A binder for this site on chloramphenicol acetyltransferase from Methanosarcinaceae faces a problem of mixed chemistry. The surface is built from strands and loops, and it places a tryptophan, several aliphatic side chains and stretches of backbone close to charged lysines. Covering nonpolar groups releases water and is generally favorable, whereas covering polar groups is costly unless they receive new partners. We follow a 69-residue minibinder that meets this surface with two helices. All the structures and binding outcomes described here come from computation, not measurement.

Target sequence: MVKKLKGKIYSSLAKQHLTHKWPTFWFKKCGYSIGENVLFGTDCLIWAWSHLDTDNVIIEDNVSIGPKVMLIARTHSTEQIEKFGMVTSSIPGKVTIKKGAWIGAGAIILPNTIIGEGAVVGAGAVVTKDVQPYTVVAGVPARVIKKLKVEK

Starting binder sequence: SYEEDEERFVQENARNIRIQVRRIADADDPEDRAELREDLAEVFAAFGFPLPPTLQTNEEARAFLERLA

Folding the sequences together gives this model.
């Protein structure tokens, strides 16, 4: 009970942007696996399976996440609504954002999605499938626009 | 305005833009530089903005970095 309430408080704090590192600090307090030099814009949402079980969201080093991005690591079956008239439980879905990825403002990352190393997700994109490393995707649903030159 | 929106985009994404423009500035081969410009233009387009037309030469890229800093 106390851990769940703390998780809700920390998630609410993480949506604000009082300092440059404010969202990252509070998302780490939630227990998400967040690497070094990760940036979040204002009003981001991480919607995971549970605040007590946060291993379904992994954000690696040097990732940049624009404002109003939604990382959705859970969902609800429409079957529950049809049978019971209400949502009864969450269905887990892992989201992994590999190092150096760049997520544009307002993008939505759906569950069971890997954003590859150095990938770029355009502003407002809805990502429904994995994004290969060093690849630019955009649109709803997101499609490949270009593969970037890889250099060491 | 449009110019204000472009400036905001560049400021909000300064870290990543700086990295990419630095690659252009450091590219000695004109073909590599052109390819890197093309890549960055597609990234800018994916965010809804045109690439500044002045990012052609190493010197122009370095000048851009100085203004960004």
């Amino acid at each position: 009970m106390v851990k769940k309430l703390k998780g809700k408080i920390y998630s609410s704090l993480a949506k604000q942007h009082l300092t440059h590192k404010w969202p990252t600090f509070w998302f780490k307090k939630c227990g998400y696996s967040i690497g070094e030099n990760v940036l979040f814009g204002t009003d981001c949402l991480i919607w995971a399976w549970s605040h007590l079980d946060t291993d379904n969201v992994i954000i690696e080093d040097n990732v940049s996440i624009g404002p109003k991005v939604m990382l959705i690591a859970r969902t609800h079956s429409t079957e529950q609504i049809e049978k019971f008239g209400m949502v009864t439980s969450s269905i887990p879905g892992k989201v992994t954002i590999k190092k150096g990825a760049w997520i544009g403002a307002g993008a939505i990352i759906l569950p069971n999605t890997i954003i590859g190393e150095g990938a770029v997700v355009g502003a407002g994109a809805v990502v429904t499938k994995d994004v290969q490393p060093y690849t630019v995707v955009a649109g709803v649903p997101a499609r490949v626009i270009k593969k970037l030159k890889v250099e060491k | 305005s449009y110019e204000e929106d472009e400036e905001r985009f560049v400021q909000e994404n300064a870290r990543n833009i700086r990295i990419q423009v630095r690659r252009i500035a450091d590219a000695d081969d004109p073909e590599d530089r052109a390819e890197l410009r093309e890549d960055l233009a597609e990234v800018f387009a994916a965010f809804g903005f045109p690439l500044p037309p002045t990012l052609q030469t190493n010197e122009e890229a370095r000048a851009f970095l100085e203004r960004l800093a």

A script chooses the substitutions. Each step alters the running best, initially the starting binder, and is judged against it.

## Step 1: binder Ile17 and Val43

Here is the call for p.Ile17Glu with p.Val43Ala: predicted binding is down. In the running best, Ile17 on helix 1 lies against target Trp102, while Val43 on helix 2 touches target Trp102 and Val120. The variant cannot be placed on the target with confidence, so we reason from the old contacts. Glutamate brings a charge to a nonpolar contact, and alanine removes two methyl groups from the same patch. Either could be responsible, and we keep neither.

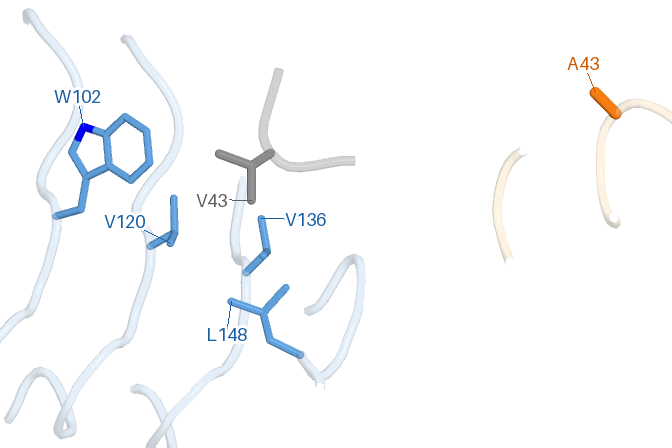
Binder p.Val43Ala, overlaid on the earlier pose near target Trp102 and Val120, with the old side chain gray, the new one orange and target residues blue. The close-ups each come from a single predicted structure, whose polar contacts are dashed; only those that persist from model to model count as bonds in the text.

## Step 2: binder Glu35 and Val43

Here's the takeaway for p.Glu35Asn with p.Val43Ala: modelled binding deteriorates. Glu35, on helix 2, rests against target Lys149 and forms a salt bridge with it. Asparagine is shorter and neutral, so it cannot supply that charge pairing. Again no reliable binding arrangement emerges, and the pair is dropped. Steps 1 and 2 share Ala43, which makes it a suspect, but each includes another plausible cause.

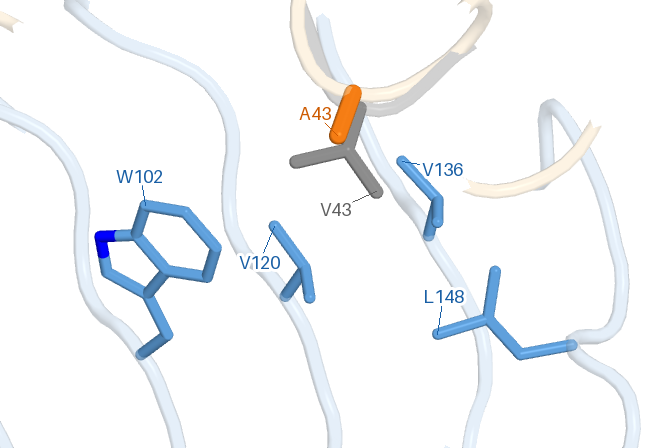
Binder p.Val43Ala, superimposed on the earlier pose beside target Trp102, Val120, Val136 and Leu148.

## Step 3: binder Arg15 and Asn16

Probably, p.Arg15Asp with p.Asn16Phe leaves the binder holding the target less tightly, according to the prediction. Both positions lie on helix 1. Arg15 hydrogen bonds to the backbone of target Asn37, Asn62 and Val63, as well as to Ser64, and leans on target Leu39. Asn16 also hydrogen bonds to target Ser64 and touches Trp102.

The variant's placement is uncertain. Arginine is long and rich in hydrogen bond donors, which suits backbone carbonyls, whereas aspartate is a short acceptor. Phenylalanine cannot replace the hydrogen bond of Asn16. Disruption of this polar network is a reasonable inference, though we cannot divide the blame. Both original residues stay.

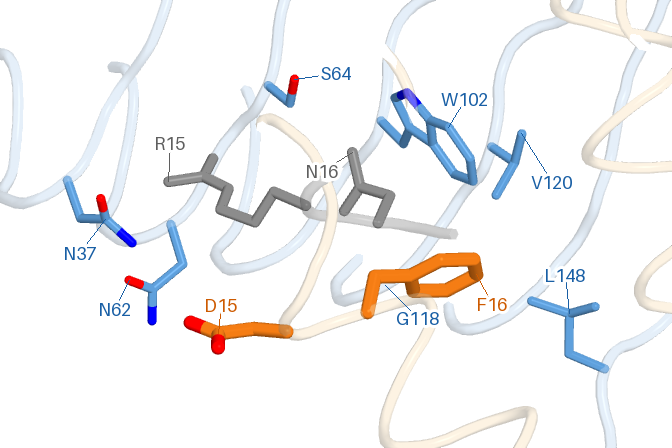
Binder p.Arg15Asp and p.Asn16Phe, with target Asn37, Asn62, Ser64 and Trp102.

## Step 4: binder Asp32

The likely effect of p.Asp32Arg is that computed binding gets weaker. Asp32, on helix 2, contacts target Lys149 and pairs with its positive charge. With arginine there, the complex has no dependable geometry. Reversing the charge presumably turns an attraction into a repulsion, although the added length may also matter. We retain Asp32.

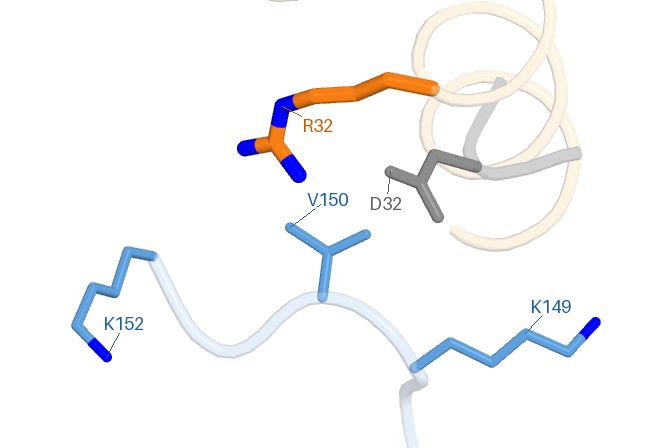
Binder p.Asp32Arg near target Lys149, Val150 and Lys152.

## Step 5: binder Glu42 and Val43

Here is the call for p.Glu42Val with p.Val43Ile: predicted binding is sharply up. At this point on helix 2, Glu42 touches only target Lys146, and without a salt bridge. Val42 keeps that contact and adds target Val136 and Ile145. Ile43 preserves the contacts with target Trp102 and Val120, and it also reaches Leu148. Nearby, binder Glu38 now settles against target Lys146.

Notice that a lysine neighbor does not always call for an acid, since much of lysine's side chain is hydrocarbon. The two substitutions appear to extend a continuous nonpolar contact, though their separate contributions are unknown. Both enter the running best.

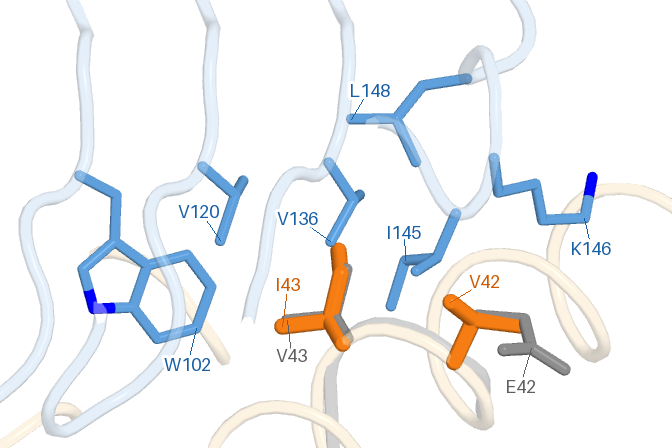
Binder p.Glu42Val and p.Val43Ile among target Trp102, Val120, Val136, Ile145, Lys146 and Leu148.

## Step 6: binder Ile43

Here's the takeaway for p.Ile43Ala: modelled binding deteriorates severely. Ile43 spans target Trp102, Val120 and Leu148, and with alanine in its place the binder finds no convincing position. Because this substitution comes alone, we can assign the loss to position 43. A lone methyl group is probably too small to fill the space between those target side chains. Isoleucine stays.

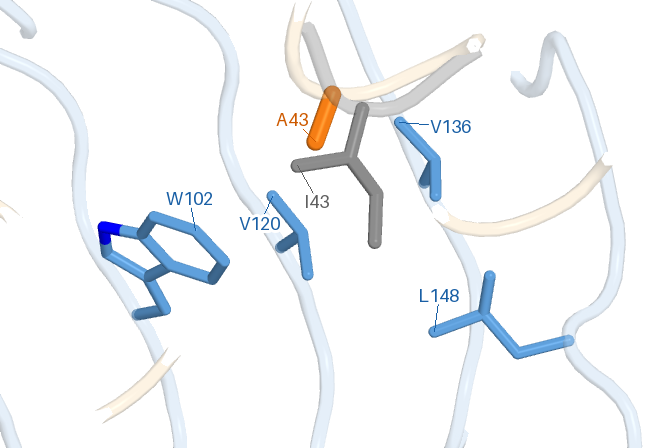
Binder p.Ile43Ala, mapped onto the earlier pose with target Trp102, Val120, Val136 and Leu148.

## Step 7: binder Pro50

Probably, p.Pro50Asp leaves the binder gripping the target more tightly in the model. Position 50 lies in a loop, and neither proline nor aspartate makes a persistent contact with the target. The contacts therefore do not explain the gain. Altered loop flexibility or long-range attraction to the target's lysines is conceivable, but both are speculation. Asp50 is carried forward.

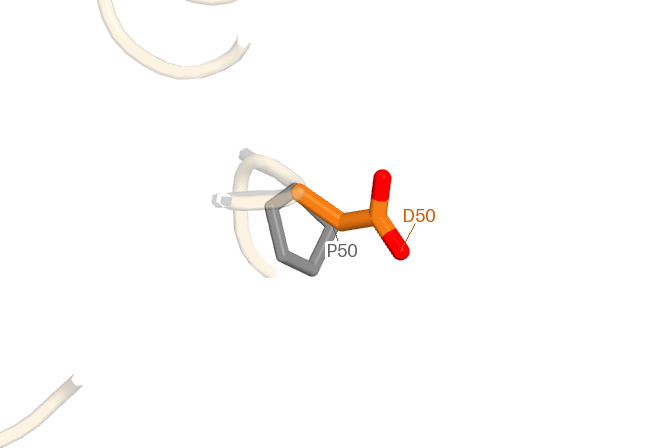
Binder p.Pro50Asp, with no target residue near enough to be shown.

## Step 8: binder Glu12 and Phe47

The likely effect of p.Glu12Ser with p.Phe47Ser is that predicted binding gets much weaker. Glu12, on helix 1, only grazes target Pro67. Phe47, on helix 2, lies against target Trp102, Gly104 and Val120. The variant gives no trustworthy picture of the complex. Replacing a broad aromatic ring with a small polar group seems the likelier cause, but the pair does not establish this. Neither serine is kept.

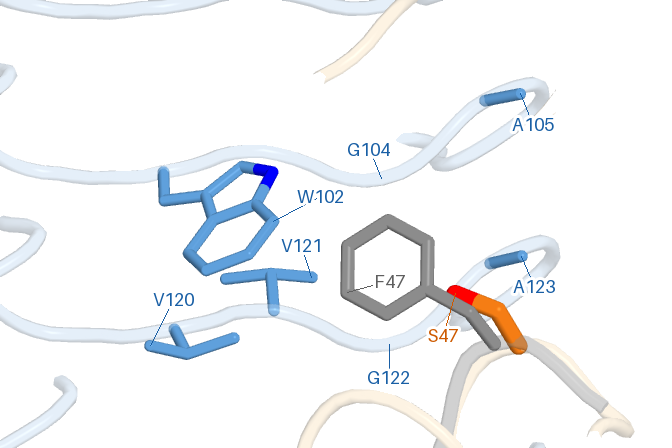
Binder p.Phe47Ser, overlaid on the earlier pose near target Trp102, Gly104 and Val120.

## Step 9: binder Phe47

Here is the call for p.Phe47Ile: computed binding is far down. Isoleucine keeps the position nonpolar, yet how the binder sits on the target becomes uncertain. Hydrophobicity alone is evidently insufficient here. Target Gly104 has no side chain, so a flat ring can approach its backbone while also meeting Trp102 and Val120. Neither branched isoleucine nor small serine offers such a face, which may account for both results. Phe47 remains.

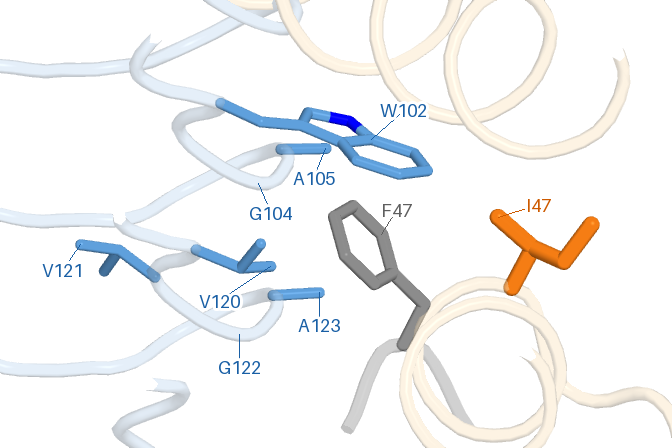
Binder p.Phe47Ile, superimposed on the earlier pose with target Trp102, Gly104 and Val120.

## Step 10: binder Gln20

Here's the takeaway for p.Gln20Tyr: predicted binding improves. Gln20, on helix 1, makes only glancing contact with target Trp102. Tyr20 packs against both Trp102 and Leu148 of the target, two residues that binder Ile43 also touches. The ring plausibly covers more of this nonpolar patch, while its hydroxyl remains compatible with water. Binder Asp39 stops packing against target Lys146, but the net result is favorable and Tyr20 joins the running best.

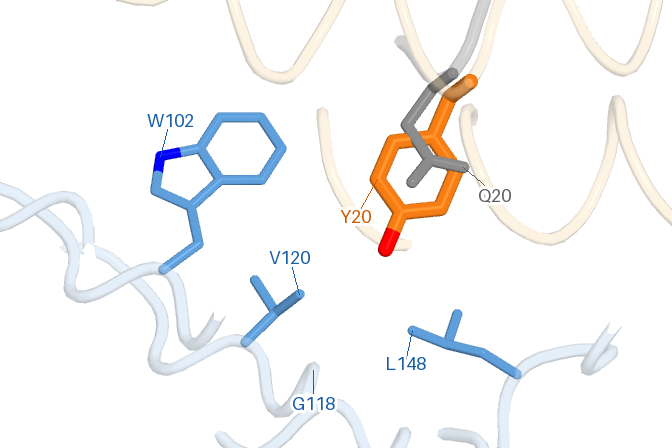
Binder p.Gln20Tyr beside target Trp102, Val120 and Leu148.

## Step 11: binder Arg23

Probably, p.Arg23Lys leaves the binder less tightly attached in the computed complex. In the starting design, Arg23 on helix 1 forms a salt bridge with target Glu151 and a hydrogen bond to the backbone of Lys149. In the running best it merely brushes those residues. Lys23 brushes only Glu151, and binder Tyr20 loses its contact with target Leu148.

Since charge is conserved, the cost may be indirect, with arginine helping to position the tyrosine one helical turn away. Such faint contacts make this explanation tentative. We keep Arg23.

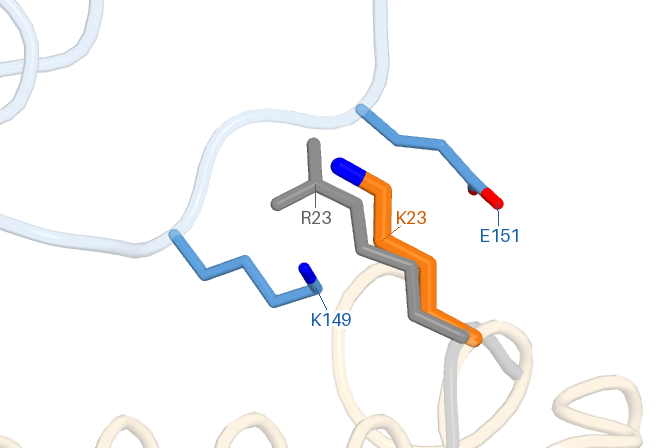
Binder p.Arg23Lys near target Lys149 and Glu151.

## Step 12: binder Ile43

The likely effect of p.Ile43Ala, now made alongside Tyr20 and Asp50, is that modelled binding gets much weaker. This time there is a structure to interpret. Ala43 scarcely reaches target Trp102 and Val120, and the contact with Leu148 is gone. Binder Phe47 picks up target Gly122 and Ala123, suggesting a local shift, but these additions do not make up for the loss. This supports the inference from step 6 that the position needs nonpolar bulk, and Ile43 stays.

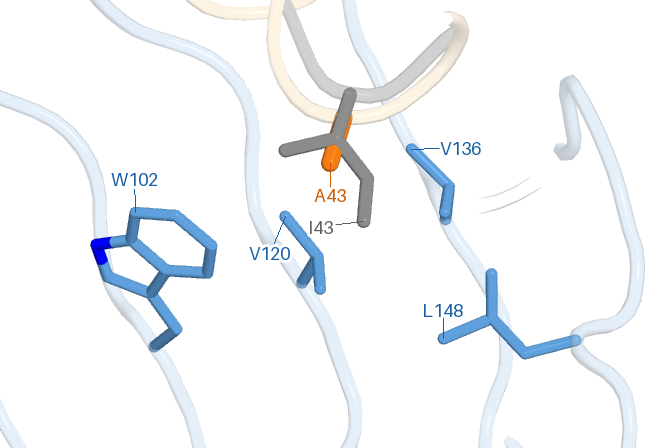
Binder p.Ile43Ala with target Trp102, Val120, Val136 and Leu148.

## Step 13: binder Leu36

Here is the call for p.Leu36Ser: predicted binding is roughly flat. Leu36, on helix 2, rests on target Lys149, whereas Ser36 hydrogen bonds to it. Binder Arg23 regains its hydrogen bond to that lysine's backbone. Meanwhile, binder Asp32 no longer packs against the lysine, and Glu35 loses its salt bridge to it. The gains and losses seem to cancel, which is reasonable around a flexible side chain with both a hydrocarbon stem and a charged tip. The running best keeps Leu36.

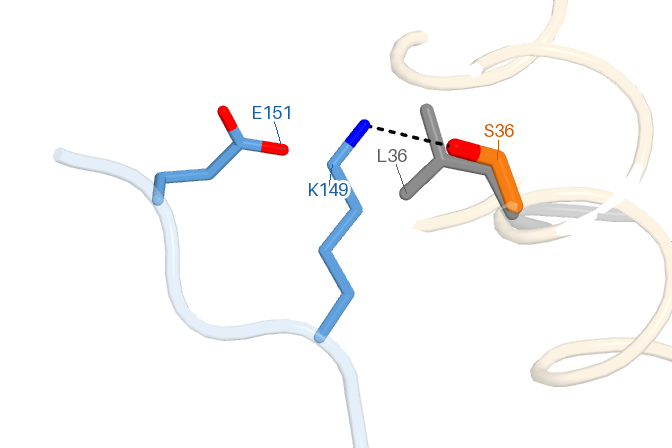
Binder p.Leu36Ser near target Lys149 and Glu151.

## Step 14: binder Glu35 and Asp39

Here's the takeaway for p.Glu35Tyr with p.Asp39Glu: computed binding deteriorates greatly. Glu35 pairs with target Lys149. One turn along helix 2, Asp39 forms a salt bridge with target Lys146, touches Leu148 and accepts a hydrogen bond from the backbone of Lys149.

No credible docked arrangement results. Tyrosine removes a charge and adds bulk, while glutamate keeps its charge but lengthens the side chain, which could spoil the backbone hydrogen bond. Step 13 suggests that losing the Glu35 salt bridge can be offset, but it does not identify the cause here. Both substitutions are discarded.

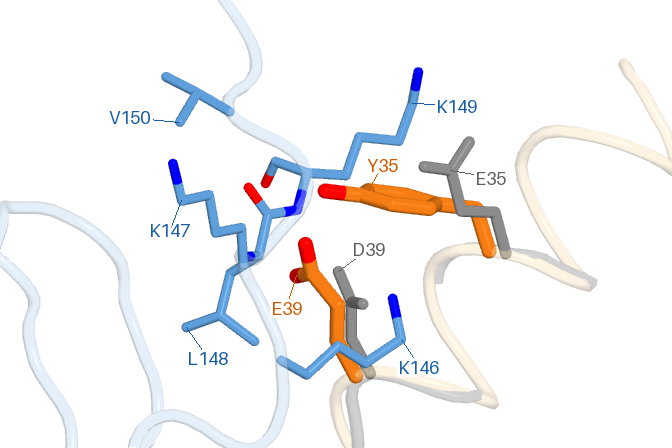
Binder p.Glu35Tyr and p.Asp39Glu, mapped onto the earlier pose beside target Lys146, Leu148 and Lys149.

## Step 15: binder Ala46

Probably, p.Ala46Met leaves the binder holding the target far less tightly, as modelled. Ala46, on helix 2, forms a backbone-to-backbone hydrogen bond with target Ala123, so the two chains come very close here. The methionine variant cannot be positioned reliably. Its backbone could in principle make the same bond, but its long side chain may prevent the necessary approach. Alanine is retained.

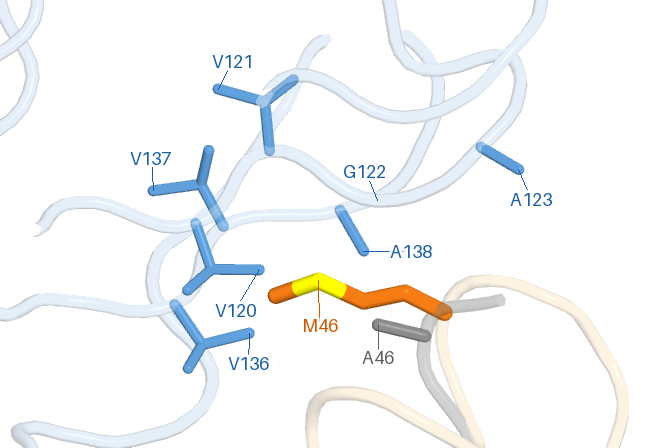
Binder p.Ala46Met, overlaid on the earlier pose near target Gly122, Ala123, Val136 and Ala138.

## Step 16: binder Ala46

The likely effect of p.Ala46Ser is that predicted binding gets much weaker. Serine adds only a hydroxyl beside the backbone bond to target Ala123, yet the binder's placement is again unresolved. That hydroxyl may crowd the contact or be buried without a partner, and serine also favors helices less than alanine does. Together, methionine and serine suggest a position that needs to be both small and nonpolar. Ala46 stays.

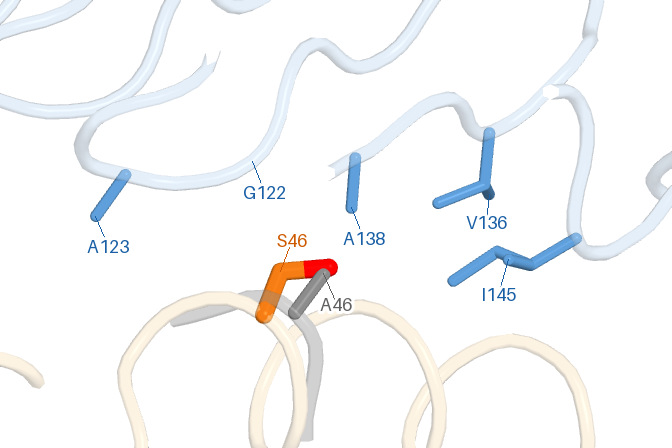
Binder p.Ala46Ser, superimposed on the earlier pose near target Gly122, Ala123, Val136 and Ala138.

## The resulting design

The overall best is the design from step 10, carrying p.Gln20Tyr, p.Glu42Val, p.Val43Ile and p.Pro50Asp. It is predicted to bind far better than the starting design, and its interface is modelled with confidence.

Final binder sequence: SYEEDEERFVQENARNIRIYVRRIADADDPEDRAELREDLAVIFAAFGFDLPPTLQTNEEARAFLERLA

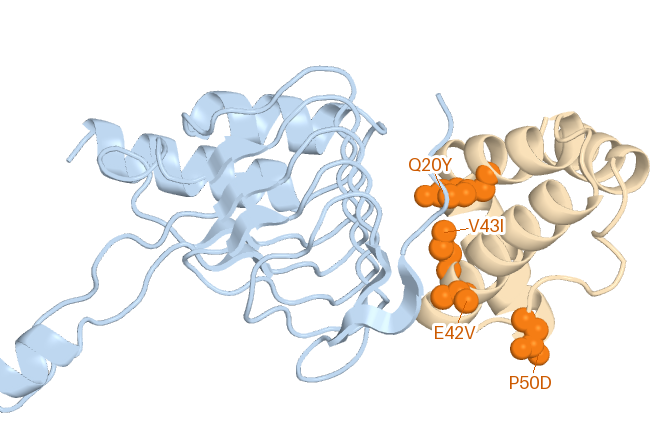
The whole final complex, with the target pale blue, the binder pale orange and the side chains that differ from the start as orange spheres.

## What this target asks of a binder

The predictions favor close nonpolar coverage of target Trp102, Val120 and Leu148. On the binder, this means a substantial aliphatic side chain at 43, a flat ring at 47 and tyrosine at 20, with Asn13 and Ile17 also meeting the tryptophan. Val42, favored together with Ile43, extends the coverage to target Val136 and Ile145. Alanine is the preferred residue at binder position 46, where the backbones meet.

Around this center, the predictions favor keeping matched polar partners. Binder Asp32, Glu35 and Asp39 complement target Lys149 and Lys146, while binder Arg15 and Asn16 supply hydrogen bonds around target Ser64. Of these, only Asp32 is tested alone. Arginine is preferred to lysine at binder position 23, position 36 accepts leucine or serine, and Asp50 helps for reasons the contacts do not reveal.

The computed results argue against shrinking binder residue 43, removing the ring at 47, enlarging residue 46 even by a hydroxyl, or placing a positive charge at 32. They also advise caution with seemingly conservative substitutions, because matching charge or hydrophobicity does not guarantee matching shape.